# Residue replacements in a minibinder against a Chloroflexia DUF4242 protein

Target, a DUF4242 domain-containing protein from a Chloroflexia bacterium: MTQYMVVHSPTDDSEVHTDPPTRLKEMAEDLGREDSFPRWINAYATDLTDDRIFSMWEAPNAASVRDAMERYGFLNHLDPKVFAIREWGPKDVLDVDNEGE

Starting design, an 87-residue helical minibinder: MSERERREEVRRYTEIYLRLLAAARAGGNPGLFKALAIEFKAFLRPYLRRPGDADVVRRAIDRAERDPELREAAREARRIYDELRSQ

Here is the predicted structure of the unmutated complex.
Amino acid sequence: MTQYMVVHSPTDDSEVHTDPPTRLKEMAEDLGREDSFPRWINAYATDLTDDRIFSMWEAPNAASVRDAMERYGFLNHLDPKVFAIREWGPKDVLDVDNEGE
Amino acid sequence: MSERERREEVRRYTEIYLRLLAAARAGGNPGLFKALAIEFKAFLRPYLRRPGDADVVRRAIDRAERDPELREAAREARRIYDELRSQ
């Protein structure tokens, strides 16, 4: 299982399309469980004028994240870019210091 | 897709977004409210460049403003509408 971050950005696409709104409740029920594959963990929006949304996923591969987003129409009108990510933080830094070099 | 079918879907989805915004506001989650507002803004952007489609959206917002359950969502929708129309 790999962690993914999806950056959903506004597009200047002038093409008119009539995709339905995200089926958020259904998606949360189906993909919000810890045993879901893929699993939708969270999404973040900033307090400022930034119209990007950042969604966090756990999945076997990027294709399964893309398929899930398409299935539920997740943020259909934004342009998604999917990144496989590796988390690190203070615990990781402090553990390195304990190794003695 | 015909112009009539497109405008009917624009009206219908605008009304769905208004209900979603209202539900998120009632639930007290500002992150979800903003995310829905962002999705709605992205949905509206290409339509508001076309006067006929823009009128459909404006009328849906006007109707929602008269509904007490949707009034706060309608005010946010109007802010988005005005922002996009000023571009």
């Amino acid at each position: 299982m790999t962690q993914y971050m999806v950056v959903h950005s506004p597009t200047d696409d002038s093409e008119v399309h009539t995709d339905p709104p995200t089926r958020l409740k259904e998606m949360a029920e189906d993909l919000g469980r810890e045993d879901s594959f893929p699993r939708w963990i969270n999404a973040y929006a900033t307090d400022l004028t930034d119209d990007r949304i950042f969604s966090m996923w756990e999945a076997p591969n990027a294709a399964s994240v893309r398929d899930a987003m398409e299935r539920y129409g997740f943020l259909n009108h934004l342009d998604p870019k999917v990144f496989a990510i590796r988390e690190w933080g203070p615990k990781d830094v402090l553990d390195v210091d304990n190794e003695g070099e | 897709m015909s112009e009539r079918e497109r405008r009917e879907e624009v009206r219908r989805y605008t009304e769905i977004y208004l209900r979603l915004l209202a539900a998120a506001r009632a639930g007290g989650n500002p992150g979800l409210f903003k995310a829905l507002a962002i999705e709605f803004k992205a949905f509206l952007r290409p339509y508001l460049r076309r006067p006929g489609d823009a009128d459909v959206v404006r009328r849906a917002i006007d109707r929602a403003e008269r509904d007490p359950e949707l009034r706060e969502a309608a005010r946010e929708a109007r802010r988005i509408y005005d922002e996009l129309r000023s571009q």

The site consists mostly of target loops. Binder helix 1 lies along target V16 to P21. Helix 2 meets the same loop and also reaches target A45 to I53 and L75 to L78. All structures and binding effects described here are computed, and confirming them would take experiments.

Each candidate is made from and compared with the current lead, initially the starting design.

## P46->G

Binder P46, in helix 2, rests against target V16. Glycine leaves predicted binding about the same and is not adopted. It only grazes target E15 and V16, suggesting that the proline contact contributes little.

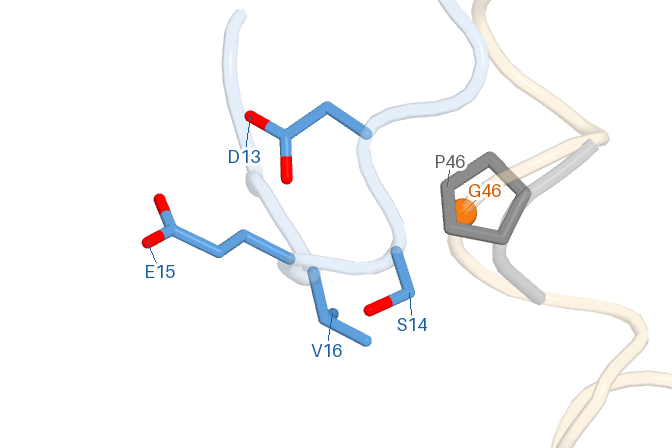
P46->G near target E15 and V16, with the old side chain gray, the new one orange and target residues blue. Here and below, any dashes link polar atoms that lie close in one sampled model; the text goes by what most predictions agree on, which may be fewer bonds.

## E39->Q/F43->Y

Binder E39 hydrogen-bonds to the backbone and side chain of target T22 and contacts L75, while binder F43 meets target H77. The pair is computed to be roughly neutral, so the current lead stands. Y43 still meets target H77, and Q39 trades the T22 bonds for one to target N76, which may compensate.

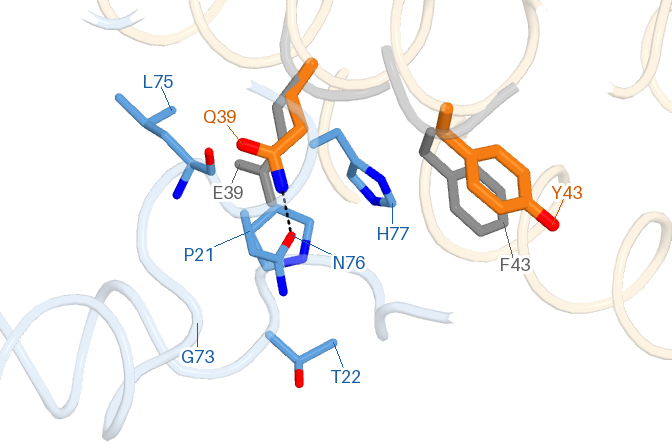
E39->Q/F43->Y with target T22, L75, N76 and H77.

## L20->R/A37->L

Binder L20, in helix 1, only brushes target P21, and A37, in helix 2, has no persistent contact. This candidate is predicted to bind more tightly and becomes the current lead. R20 hydrogen-bonds to the backbone of target T22 and lies against L24, whereas L37 finds no steady partner. The long arginine donor is a plausible cause, though neither replacement is tested alone.

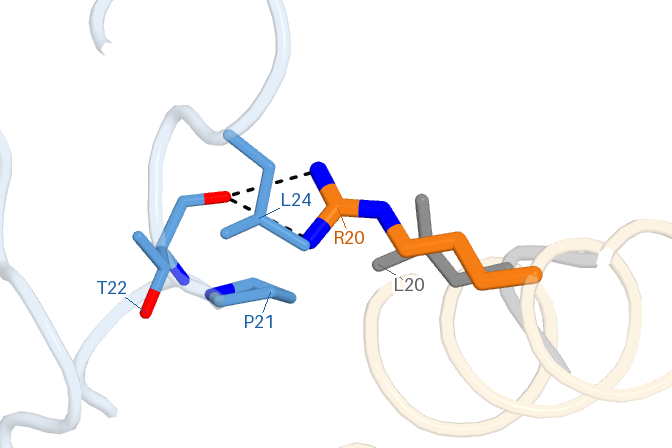
L20->R with target P21, T22 and L24.

## R6->Q/R20->Y/E39->Q

Binder R6 now contacts target T18, and both R20 and E39 bond to target T22. The combination is predicted to impair binding and is dropped. Q6 disengages, while Y20 and Q39 lie against target P21 without bonding to T22. Since Q39 is tolerated alongside Y43, the cost may come from giving up the arginine contacts as well.

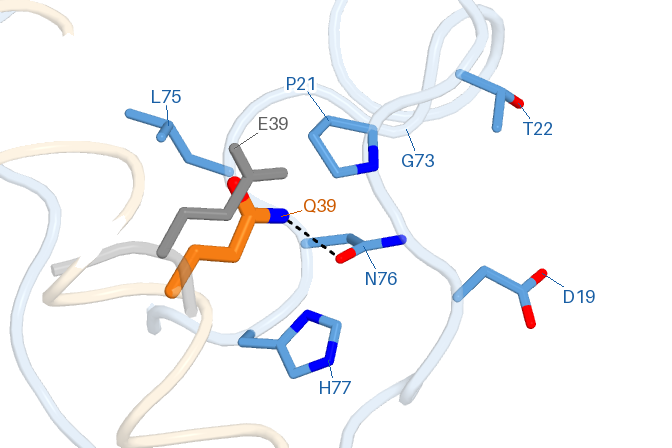
E39->Q with target P21, T22, L75 and H77.

## E9->Y/Y13->L/E39->T

Binder E9 touches target T18, binder Y13 spans target T18 to P21, and E39 bonds to target T22. The result is a far poorer predicted binder and is discarded. No reliable bound arrangement emerges, so contacts cannot apportion the loss.

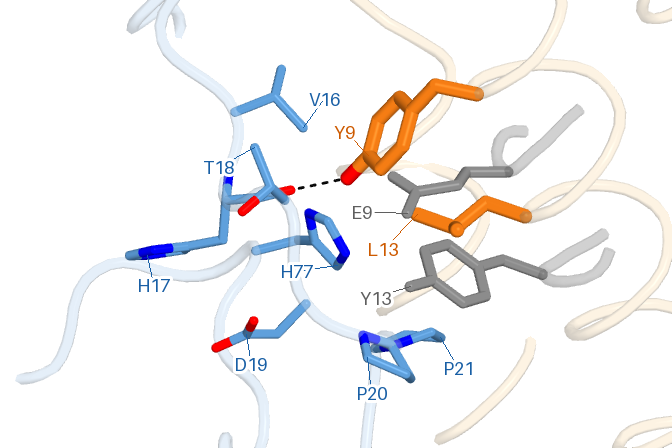
E9->Y and Y13->L with target V16 to P21.

## K34->Q

Binder K34, in helix 2, contacts target A45 and bonds to the backbone of T46 and L48. Glutamine is predicted to stabilize the complex and is carried forward. It keeps the T46 bond and fits against target A45 and T46. Nearby, binder L37 gains contact with target L48, K41 bonds to that residue's backbone, and I38 reaches target A45. The shorter, neutral amide probably lets helix 2 seat more closely.

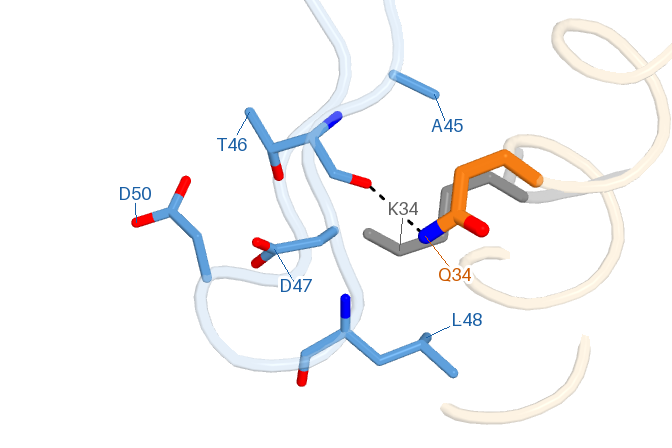
K34->Q with target A45 to L48.

## L32->H/L37->E

Binder L32 skims target L24, and binder L37 rests on target L48. These replacements are computed to be strongly unfavorable and are rejected. H32 stays peripheral, while E37 and binder I80 both lose target L48. A carboxylate probably suits that leucine poorly, although H32 may share the blame.

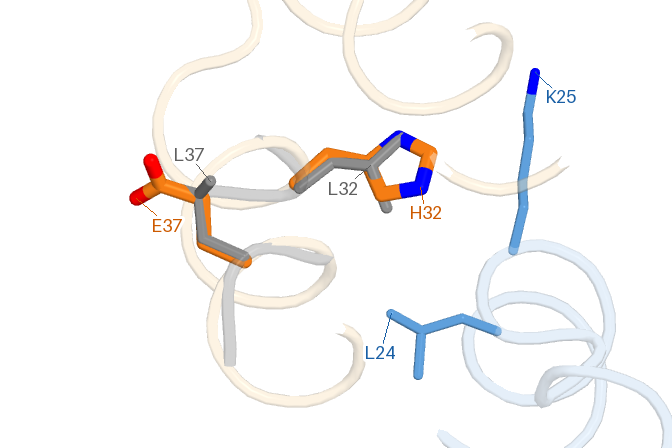
L32->H/L37->E with target L24 and K25, the old binder overlaid on the new pose.

## Y13->T

Binder Y13 extends from helix 1 across target T18, D19, P20 and P21. With threonine, the design is predicted to bind much more weakly, and tyrosine stays. T13 reaches only target P21, and binder R6 and E9 lose interactions with target T18. A small branched side chain apparently cannot cover this proline-rich loop as the ring does.

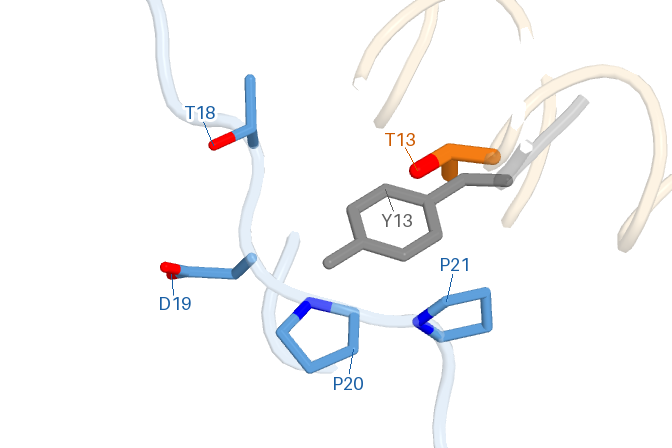
Y13->T with target T18 to P21.

## L21->M/F33->L/E83->L

Binder L21, F33 and E83, in helices 1, 2 and 4, make no sustained target contact. Together the replacements are predicted to improve binding, and this candidate becomes the current lead. The new residues also stay off the target, so contacts do not explain the gain.

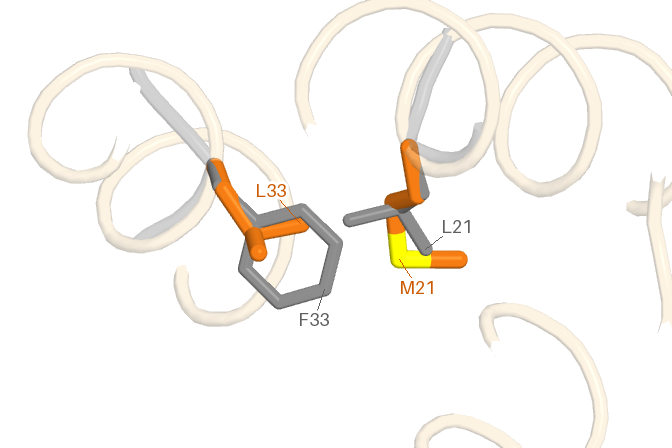
L21->M and F33->L, with no target residue close enough to draw.

## E39->L

Binder E39 directs its carboxylate at target T22 and leans on L75. Leucine is predicted to destabilize the complex and is not kept. It contacts target P21, L75 and L78, but the T22 bonds vanish, and binder Y13 and I16 lose target P21. Nonpolar packing seems an inadequate substitute for hydrogen bonding here.

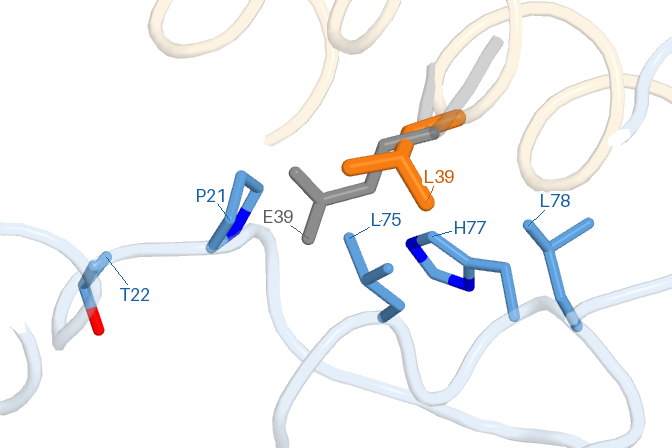
E39->L with target P21, T22, L75 and L78.

## Y47->F

Binder Y47, in helix 2, lies against target H17 and T18 and bonds to their backbone. Predicted binding is essentially unchanged, and the current lead is retained. F47 keeps only the packing with target T18, which suggests that the hydroxyl is dispensable.

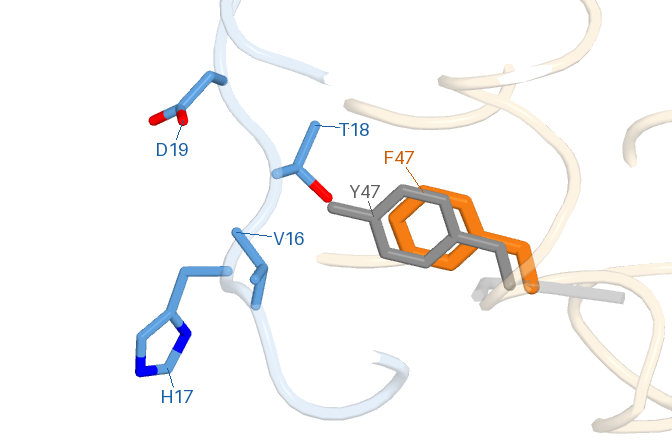
Y47->F with target V16 to D19.

## Y13->L/R20->E/Q34->L

Binder Y13 covers target T18 to P21, while R20 and Q34 bond to the backbone of target T22 and T46, respectively. This candidate is a poorer predicted binder and is set aside. L13 misses target P21, E20 scarcely reaches target T22, and L34 contacts target A45, D47 and L48 without hydrogen bonding. Lost backbone bonds may contribute, but the effects cannot be separated.

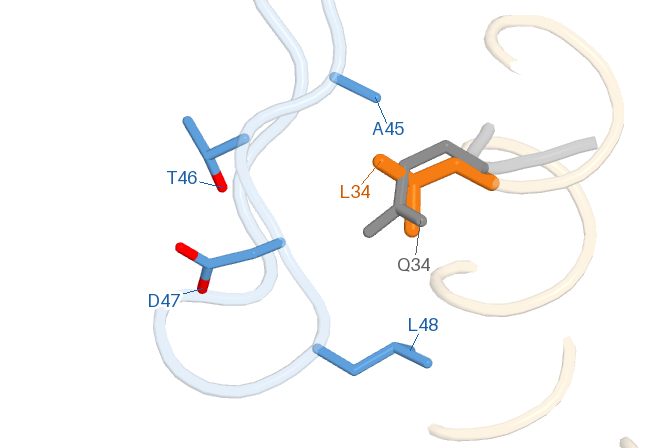
Q34->L with target A45 to L48.

## L32->A/Y47->H

Binder L32 lightly touches target L24, and Y47 engages target H17 and T18. The pair is computed to be unfavorable and is not adopted. A32 has no lasting contact, while H47 meets target V16 and T18 and keeps only the H17 backbone bond. Because F47 is tolerated without such bonds, reduced hydrophobic bulk at either position is a likelier cause.

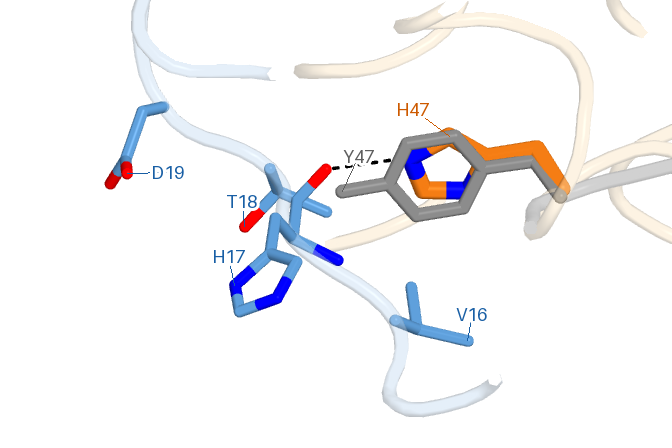
Y47->H with target V16, H17 and T18.

## L37->W

Binder L37 sits against target L48. Tryptophan is predicted to impair binding, so leucine remains. W37 makes no steady contact, binder I38 loses target A45, and K41 loses its bond to target L48. The indole is probably too bulky for this close fit.

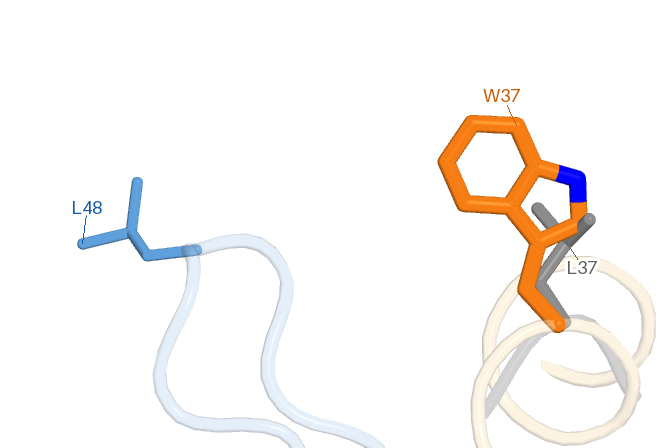
L37->W with target L48.

## R20->W/E39->M

Binder R20 and E39 both hydrogen-bond to target T22. The candidate is predicted to bind more weakly and is dropped. W20 bonds to the backbone of target P21 and contacts L24 and K25, while M39 meets target P21 and L75. The added surface apparently fails to repay the lost T22 bonds.

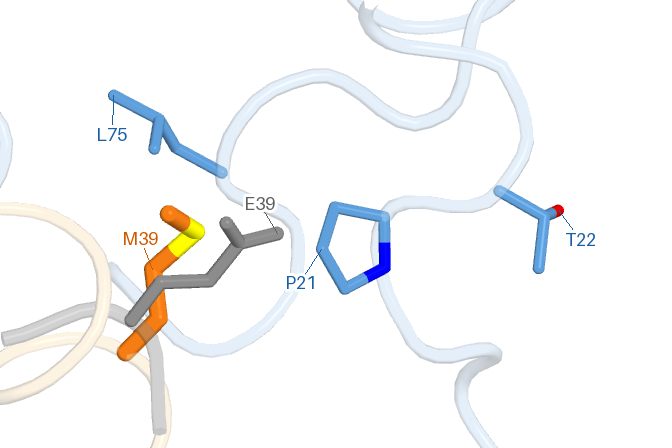
E39->M with target P21, T22 and L75.

## G31->V

Binder G31, in helix 2, makes marginal contact with target A45. Valine is computed to be highly unfavorable, and glycine is kept. V31 has no stable partner, and binder Q34 loses its packing against target T46. These small changes hardly explain so large an effect, though a branched residue may strain the local backbone.

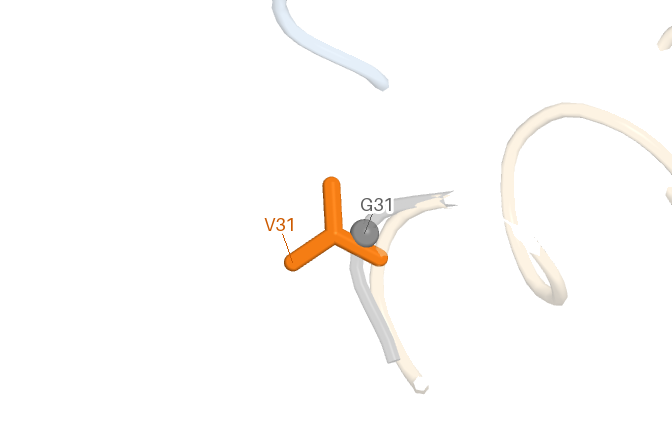
G31->V, with no target residue near enough to show.

## Q34->T/L37->W/I80->Y

Binder Q34 engages target A45 and T46. Binder L37 contacts target L48, which I80 in helix 4 just grazes. The set is predicted to destabilize the complex greatly and is rejected. None of the new residues holds a target contact, and binder K41 loses its bond to target L48. W37 is already unfavorable alone, and the other replacements probably compound its effect.

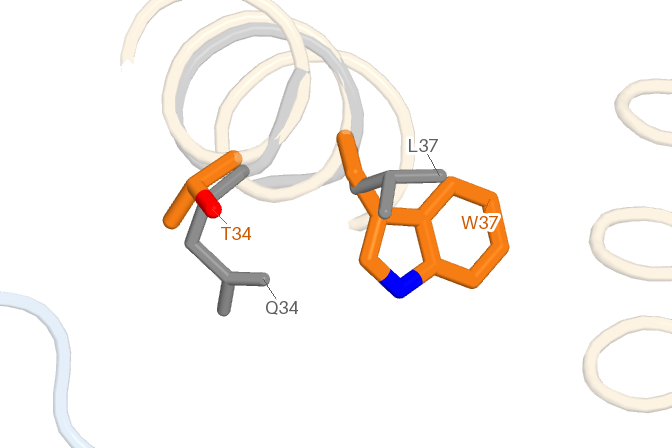
Q34->T and L37->W, with the old binder overlaid on the new pose and no target residue within drawing range.

## R49->Q

Binder R49, in helix 2, lies just within reach of target D12 and S14. Glutamine makes little difference to predicted binding and is not carried forward. It has no regular contact, consistent with a peripheral position.

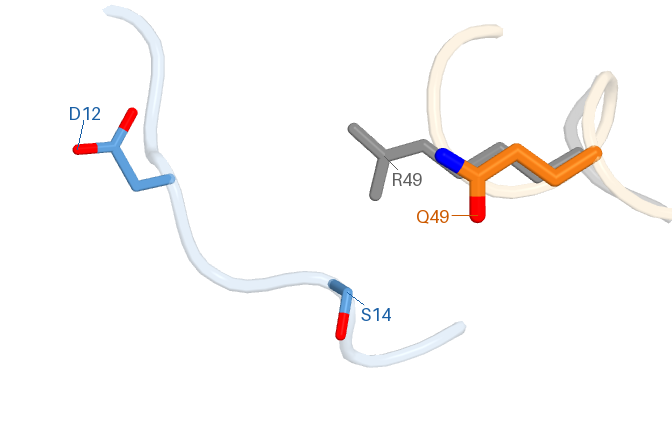
R49->Q with target D12 and S14.

## A35->S

Binder A35, in helix 2, lightly contacts target strand residues A45 and I53. Serine gives a poorer predicted binder, so alanine stays. The contacts are unchanged and offer no explanation, although a hydroxyl may be costly beside these nonpolar side chains.

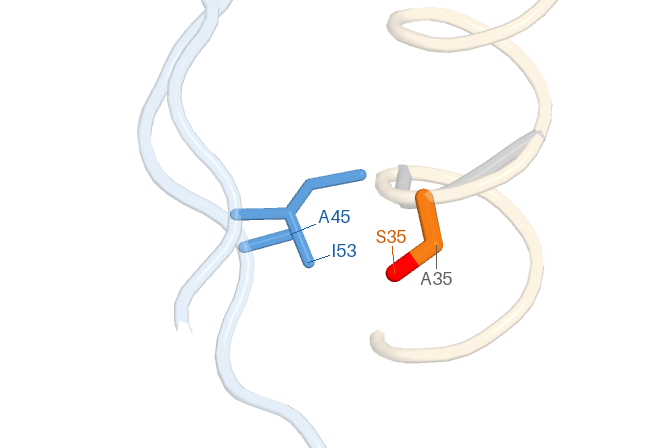
A35->S with target A45 and I53.

## Final design and site preferences

The best design carries L20->R/L21->M/F33->L/K34->Q/A37->L/E83->L. It is predicted to bind far more tightly than the starting design, through a confidently modelled interface.

Final sequence: MSERERREEVRRYTEIYLRRMAAARAGGNPGLLQALLIEFKAFLRPYLRRPGDADVVRRAIDRAERDPELREAAREARRIYDLLRSQ

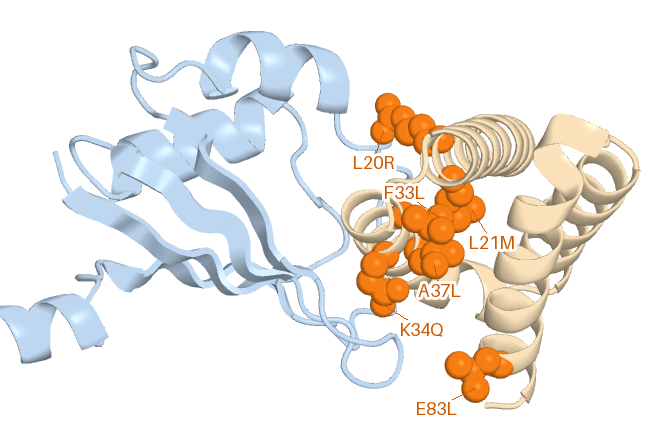
The final complex, with the target pale blue, the binder pale orange and side chains that differ from the start as orange spheres.

The predictions favor a binder that covers the target's loops and hydrogen-bonds to their exposed backbone. Along target T18 to T22, this means a broad aromatic residue at binder position 13, supported by I16 and Y17, with a long donor at 20 and a carboxylate at 39 converging on target T22. Either tyrosine or phenylalanine serves at binder position 47.

Against target A45 to I53, they favor a neutral amide at binder position 34 and a medium-sized aliphatic residue at 37, with glycine at 31 and alanine at 35. Binder I38, A42 and K41, the last forming a salt bridge with target D51, also line the interface but are never varied. Binder positions 46 and 49 tolerate the replacements tried, and positions away from the target can matter collectively.

The predictions argue against shrinking binder Y13, trading the hydrogen bonds at 20 and 39 for hydrophobic bulk, or placing valine at 31, serine at 35, or tryptophan and probably a negative charge at 37.